Scientist: One helical glutamate on this target, a 2Fe-2S ferredoxin-type domain-containing protein, has much of the starting nanobody's CDR3 gathered around it.

The target is: MPKVVILKDGLRHEGEVRPNTNLVVRAGIKQFPFPHLRYSCGMGKCATCTCKVHQGAEHLAEPNWKEKKQLGERLEQGYRLACQLWINHDIEISQDDATAS

The starting nanobody is: QVQLVESGGGLVQAGGSLRLSCAASGRSSSPYAMAWFRQAPGKEREFVAAVRRSGNTYYADSVKGRFTISRDNAKNTVFLQMNSLKPEDTAVYYCAASIYYLRYFRAEKFKYWGQGTQVTVSS

A model of the two together, with the target as the first chain:
């Protein structure tokens, strides 16, 4: 089972998920990574779920058009929209960046 | 960590052909992009060609129609077929790879680089 690490506010949150898991969907039903993962719309229409991928980026699908629209050049720095990711391999992400609040 | 190993460089007469290859190792999956850059003496490193994991290819204007980039995602290997070589193609050719998606193929955006292979085209 893929191991998921979320680095946020100086803390490390770990859990395992089934293959092909969307983290925002899982958080939405109150399972890990709830409550640690920041998100809002869940549909790629906002940037609230933005995360930086530190490990495992090469296993993720290429960014879709929503991610290209919302993130632009930040994609080149390893940023993705968590709501647009399906996890099949170990991954480490962070959400310490400022968000639209 | 990605390590890149280049091969295929050498000396060739103008009008000739060479095929460069670059294998990526140390990973279990394909980089998002692999590319070739070149640097001639006294010049800045310049983009030659790139291929995304999707198979989409991109070329500098100076090599379009003469060079063909291709990629074997199963083996994480990129190839550059160079035909109709000219003396101005003389340079050290570098393989580069990115584990992040790149919108544009600028040298400073690539984290992983090979050691380079010399291509010399004589008249």
């Amino acid at each position: 089972m893929p191991k998921v690490v979320i680095l946020k506010d100086g803390l490390r949150h770990e859990g395992e998920v089934r293959p092909n898991t969307n983290l925002v969907v899982r958080a939405g039903i109150k399972q890990f990574p709830f409550p640690h993962l920041r998100y809002s719309c869940g549909m790629g229409k906002c940037a609230t779920c933005t995360c930086k991928v530190h490990q495992g980026a090469e296993h993720l699908a290429e960014p879709n058009w929503k991610e290209k629209k919302q993130l632009g050049e930040r994609l080149e720095q390893g940023y993705r929209l968590a709501c647009q990711l399906w996890i099949n391999h170990d991954i480490e992400i962070s959400q310490d960046d400022a968000t639209a609040s | 960590q990605v390590q890149l190993v280049e091969s295929g460089g050498g000396l060739v007469q103008a009008g000739g052909s060479l095929r460069l290859s670059c294998a990526a190792s140390g990973r279990s999956s394909s980089p998002y992009a692999m590319a070739w850059f070149r640097q001639a003496p006294g010049k800045e490193r310049e983009f030659v060609a790139a291929v995304r994991r999707s198979g989409n290819t991109y070329y500098a204007d100076s090599v379009k129609g003469r060079f063909t980039i291709s990629r074997d995602n199963a083996k994480n290997t990129v190839f550059l077929q160079m035909n109709s070589l000219k003396p101005e193609d003389t340079a050290v050719y570098y393989c580069a790879a990115s584990i992040y998606y790149l919108r544009y193929f600028r040298a400073e955006k690539f984290k992983y680089w090979g050691q380079g292979t010399q291509v010399t085209v004589s008249s």

How do they meet?

Colleague: That glutamate is target E76, numbering each chain sequentially. The binder's CDR1 and CDR2 face another acidic stretch, around target E58 and E62. All structures and binding effects here come from computation, with nothing measured.

Scientist: What do S29T and Y32E do in CDR1?

Colleague: Predicted affinity is about the same, so the starting sequence remains the working design. Binder Y32 hydrogen-bonds to target R80 and the backbone of A57, L60 and A61. E32 gives that up and sits near the like-charged target E62, while T29 only grazes target E58. The contacts don't explain why this costs so little.

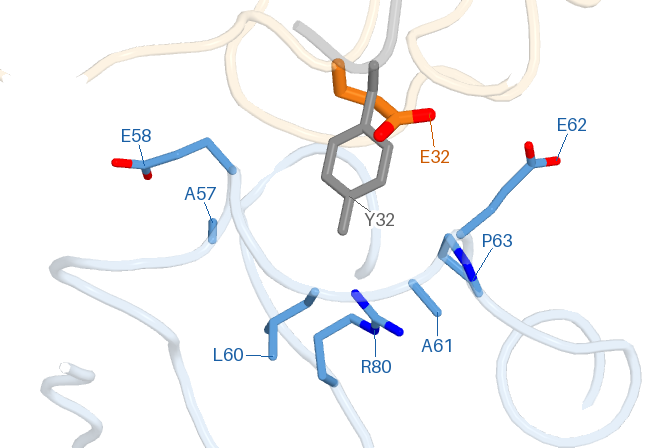
Y32E near target A57, L60, A61, E62 and R80, with the old side chain gray, the new one orange and target residues blue. Here and below, any dashes link polar atoms that lie close in one sampled model; the discussion ignores those that don't recur across predictions.

Scientist: And R53Y in CDR2 with Y101W in CDR3?

Colleague: Predicted affinity is higher, and both enter the working design. Binder Y101 rests against target P63, K68 and L75; the larger tryptophan keeps those and reaches E62 and E76. Y53 trades the arginine's backbone hydrogen bonds for packing against target E58 and H59. Binder S30 also gains a backbone hydrogen bond to E58, as R27 loses its salt bridge there. Broad rings plausibly suit the carbon-rich parts of these side chains, though neither substitution can be credited alone.

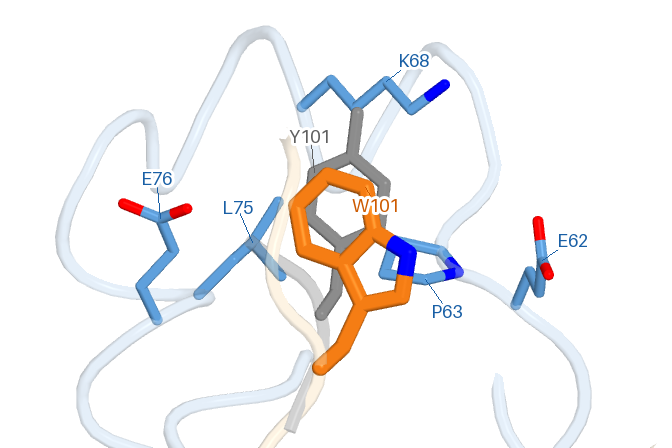
Y101W among target E62, P63, K68, L75 and E76.

Scientist: How about S29Y with Y100E?

Colleague: That step gives far lower predicted affinity and is discarded. Binder Y100 lies against target E76, Q77 and G78, and S29 skims Q55, G56 and E58. The variant cannot be placed reliably, so its contacts are unknown. Repulsion between the new glutamate and target E76 is a reasonable guess.

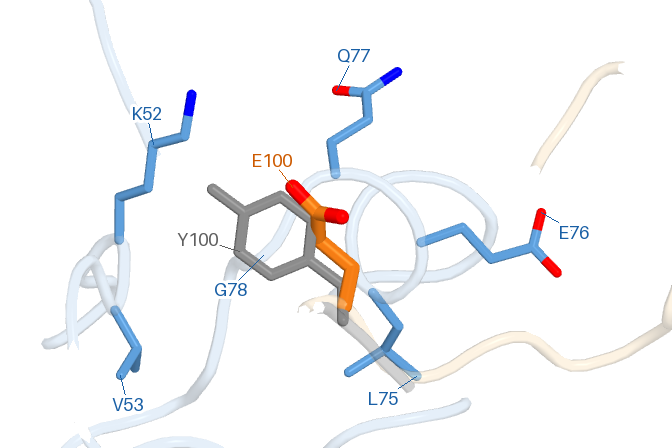
Y100E with target E76, Q77 and G78.

Scientist: What comes of I99M and Y100H?

Colleague: The pair has higher predicted affinity and is carried forward. M99, like the isoleucine, only brushes target A57. H100 keeps the packing against target Q77 and G78 but loses E76, and binder S29 gains a hydrogen bond to the backbone of target G56. That bond may help, but the contacts at the substituted positions offer no clear explanation.

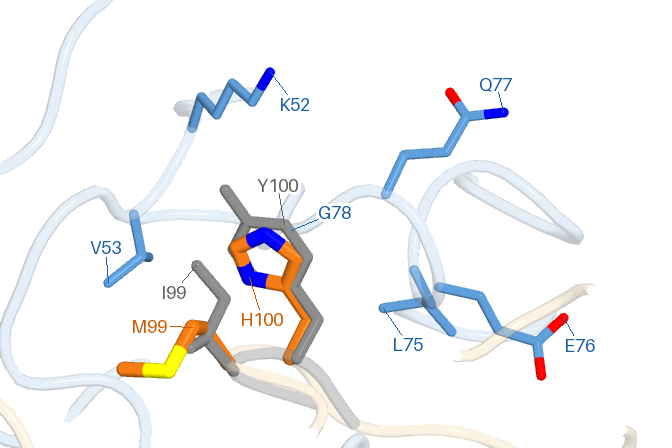
Y100H and I99M with target V53, E76, Q77 and G78.

Scientist: Suppose the step is S29R with W101Y.

Colleague: Predicted affinity is lower, so neither stays. Tyrosine retains target P63 and L75 but no longer covers E62, K68 or E76. R29 leans on target Q55 in place of the serine's bond to G56. Hydrogen bonds from binder R27 to target H54 and binder S30 to target E58 also disappear, so either loop could be responsible.

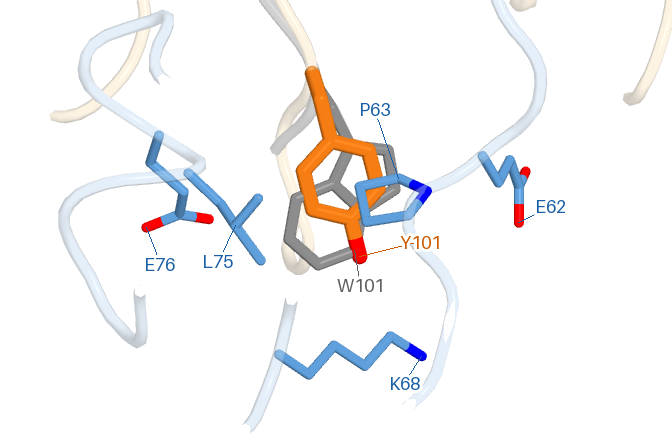
W101Y beside target E62, P63, K68, L75 and E76.

Scientist: What about Y53H together with L102Y?

Colleague: Predicted affinity drops far lower, and the working design stands. In it, binder Y53 covers target E58 and H59, and L102 sits against target E76. No trustworthy pose emerges for the variant. Histidine may cover too little, or tyrosine may crowd the leucine's spot, but both ideas are inference.

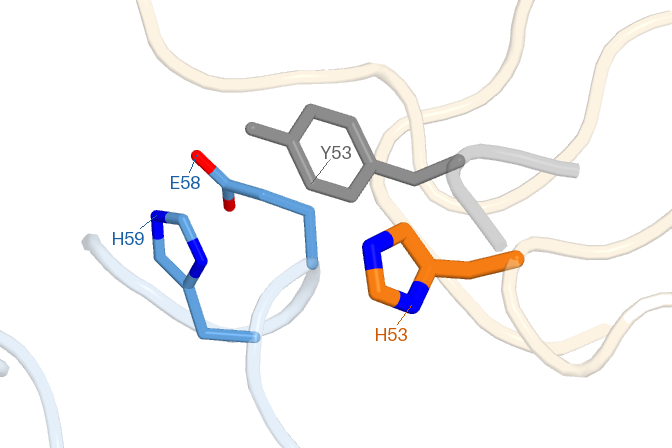
Y53H next to target E58 and H59.

Scientist: How do Y32K and R103D fare?

Colleague: With far lower predicted affinity, they are left behind. Binder Y32 rests on target A57 and E58, while R103 bonds through its backbone to target E76 and lies near the like-charged K68. Both new charges look complementary on paper, yet the variant's placement is uncertain. Charge matching may not make up for losing the ring.

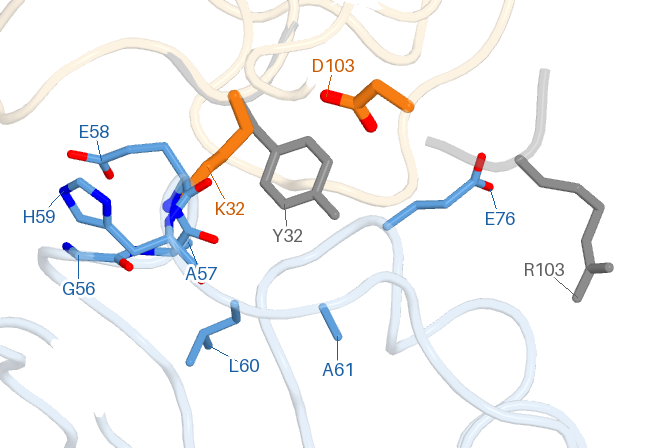
Y32K and R103D, laid onto the earlier design's pose, with target A57, E58, L60 and E76.

Scientist: And S29F paired with W101Y?

Colleague: This comes out lower in predicted affinity and is not kept. F29 finds no stable partner, so the bond to target G56 goes, along with CDR1's bonds to H54 and E58. Y101 again holds only target P63 and L75. The losses resemble those with S29R, suggesting that bulk at binder position 29 unsettles the loop.

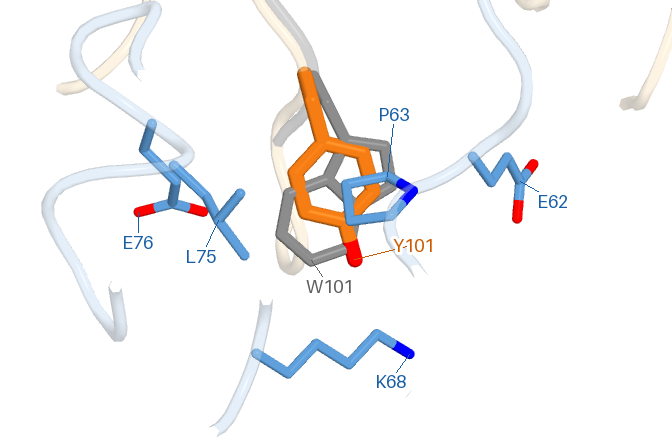
W101Y with target P63 and L75, alongside E62, K68 and E76.

Scientist: What happens with Y58W, in the binder's CDR2, and L102D?

Colleague: They lower predicted affinity, and neither is adopted. Binder Y58 hardly reaches target E62, and W58 makes no lasting contact. D102 replaces the leucine's packing against target E76 with a negative charge beside it. Repulsion is a likely cost, even though binder H100 gains packing and a backbone hydrogen bond at E76.

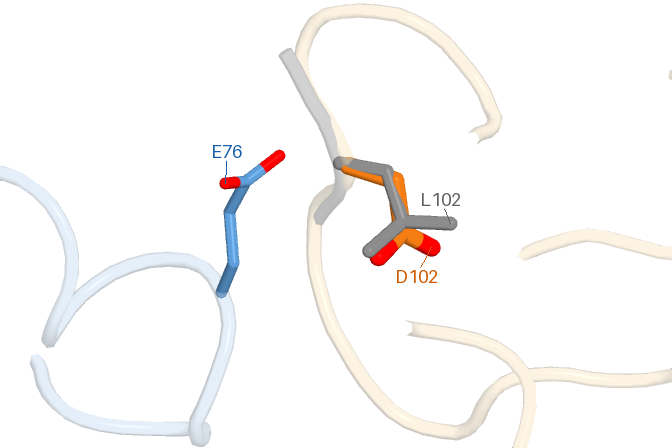
L102D beside target E76.

Scientist: Back in CDR1, what of R27A and S30P?

Colleague: Predicted affinity is lower, leaving the working design as it is. A27 loses the arginine's hydrogen bond to the backbone of target H54. P30 still touches target E58 but loses the backbone hydrogen bond, as expected of a residue with no amide hydrogen to donate. This step cannot separate the two losses.

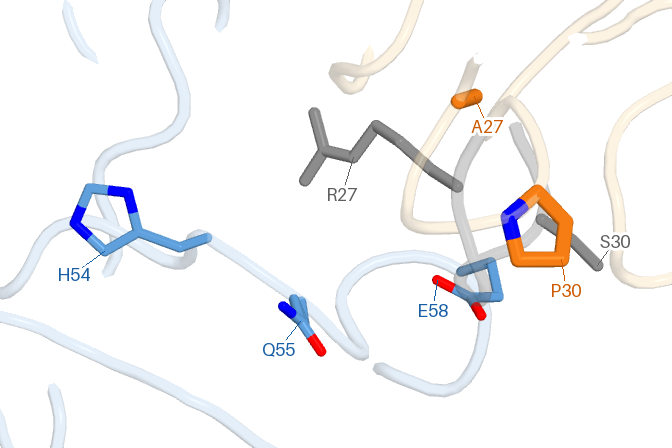
S30P and R27A with target H54, Q55 and E58.

Scientist: And S29R with P31A?

Colleague: Lower predicted affinity rules that pair out. Binder position 31 just grazes target E58 with either residue. R29 skims target Q55, and CDR1 loses its hydrogen bonds to G56, H54 and E58. Binder W101 is intact this time, which strengthens the inference that a large residue at 29 carries its own cost.

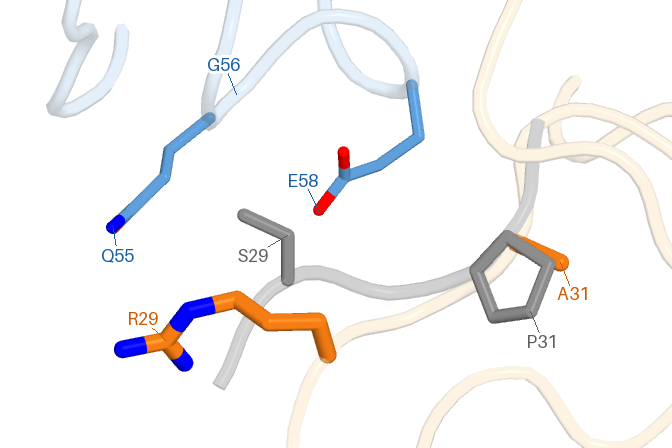
S29R and P31A with target Q55, G56 and E58.

Scientist: What do H100Y and W101Y give together?

Colleague: They give lower predicted affinity, so binder H100 and W101 stay. Y100 adds packing against target E76, but Y101 loses E62, K68 and E76. Each step containing W101Y fares worse, here with binder S29 untouched, which points to the value of tryptophan's wider surface.

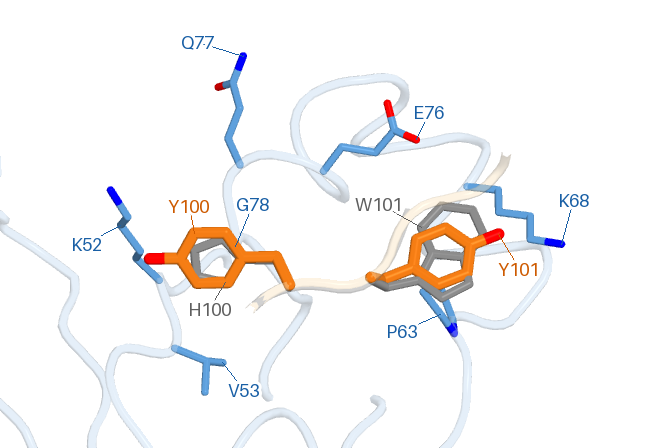
H100Y and W101Y with target P63, K68, E76, Q77 and G78.

Scientist: What if H100Y comes with binder Y58E?

Colleague: Then predicted affinity is higher, and both join the working design. Y100 spans target E76 as well as Q77 and G78, while the binder's new E58 has no persistent target contact. Binder Y32 gains a hydrogen bond to the backbone of target L60, and S29 loses its bond to G56. The extra packing may help, but Y100H was also part of a gain, so the two rings cannot be cleanly ranked.

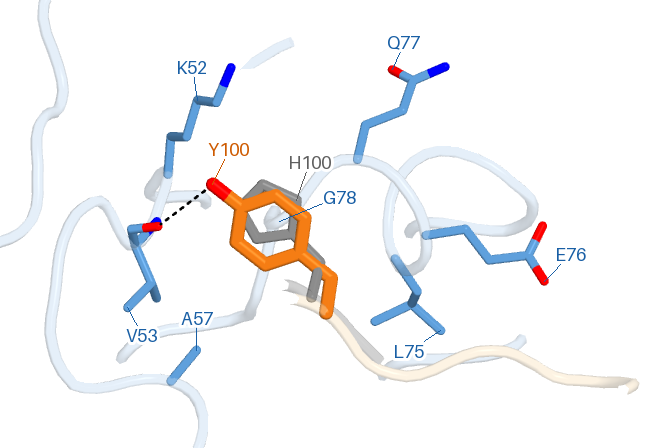
H100Y with target V53, A57, E76, Q77 and G78.

Scientist: How does Y53L with M99Q turn out?

Colleague: Far lower in predicted affinity, and it is set aside. L53 keeps target E58 but loses H59, and Q99 remains marginal, brushing target A57 and E58. Binder S30 loses its hold on target E58, and binder R52 its salt bridge to E62. New hydrogen bonds from binder Y32 and Y104 apparently don't compensate. Taken with Y53H, this suggests tyrosine suits position 53, though neither replacement comes alone.

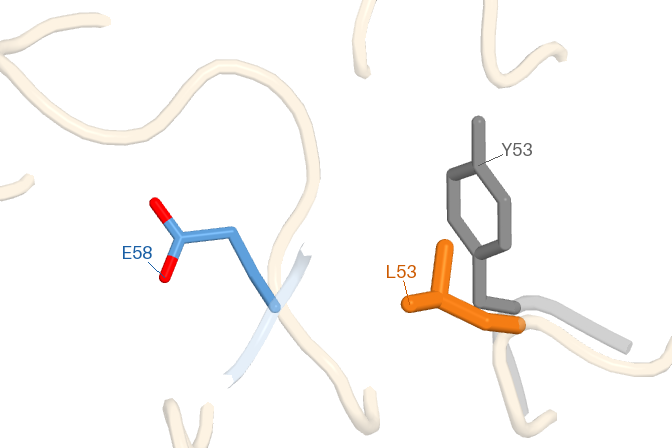
Y53L at target E58, with the old binder laid onto the new pose.

Scientist: What about R27S and F105Y?

Colleague: Predicted affinity moves higher, and the working design takes both. S27 gives up the bond to target H54, binder position 105 has no stable target contact before or after, and S29 regains its bond to target G56. These contacts leave the gain largely unexplained. The H54 bond does look dispensable, making proline the likelier cause in the R27A and S30P step.

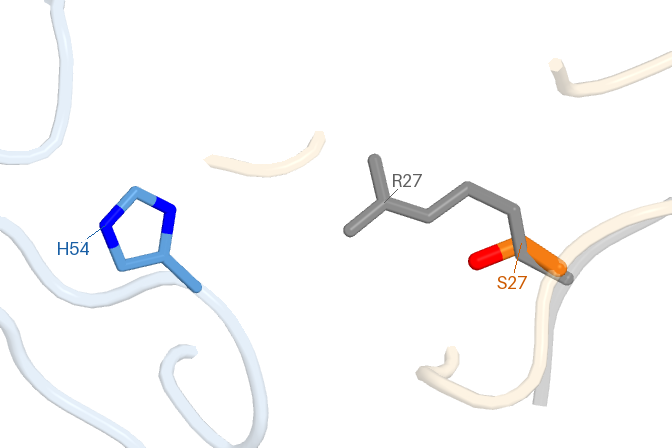
R27S near target H54.

Scientist: And Y32V with W101N?

Colleague: Predicted affinity is far lower, so both are dropped. The binder adopts a different pose. N101 leaves the tryptophan's patch around target P63, K68 and L75 and hydrogen-bonds to the backbone of E58 and L60. V32 still touches target A57 and E58 but loses the bond to L60. Removing both rings probably takes away packing that holds the earlier orientation.

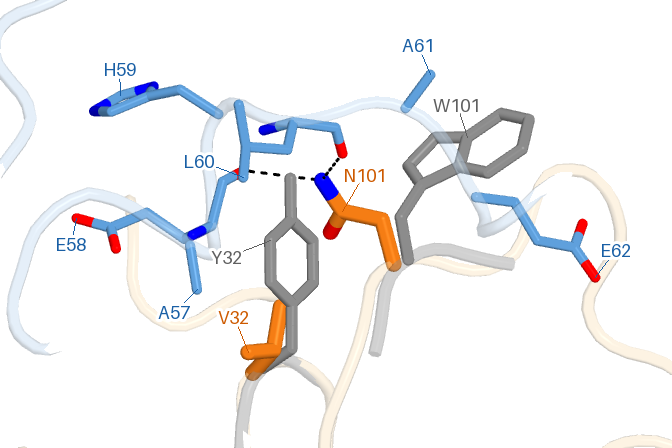
W101N and Y32V with target A57, E58 and L60, the old binder laid onto the new pose.

Scientist: Which design is best overall?

Colleague: The one carrying R27S, R53Y, Y58E, I99M, Y101W and F105Y. Its predicted affinity is far higher than the starting nanobody's, and its interface is modelled with confidence.

Its sequence is: QVQLVESGGGLVQAGGSLRLSCAASGSSSSPYAMAWFRQAPGKEREFVAAVRYSGNTEYADSVKGRFTISRDNAKNTVFLQMNSLKPEDTAVYYCAASMYWLRYYRAEKFKYWGQGTQVTVSS

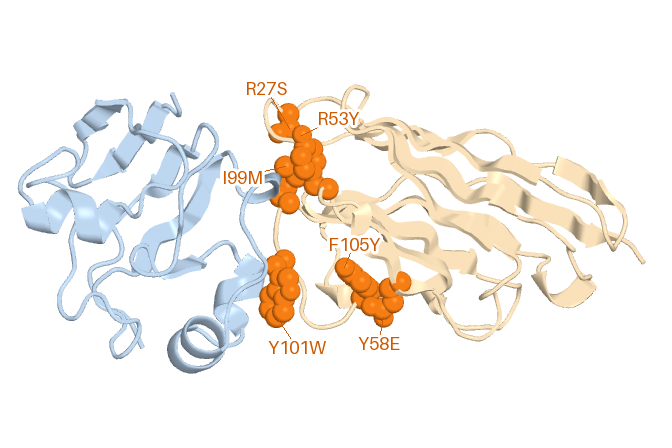
The final complex, with the target pale blue, the binder pale orange and side chains that differ from the start as orange spheres.

Scientist: So what does this target want from a binder?

Colleague: The predictions favor aromatic rings laid across its acidic surface: tryptophan at binder 101 over target E62, P63, K68, L75 and E76, tyrosine at 53 against target E58 and H59, and tyrosine or histidine at 100 against target Q77 and G78. Tyrosine at 32 appears useful in the later designs, although the starting one tolerates its loss.

Around target E76, the favored design has binder L102 packing, R103 bonding through its backbone and K109 forming a salt bridge, while binder R52 pairs with target E62. Serines at binder 29 and 30 allow hydrogen bonds to target G56 and E58.

The predictions argue against acidic residues at binder 100 or 102, smaller side chains at 101, bulk at 29 and proline at 30. Because the substitutions come in pairs, each preference remains an inference.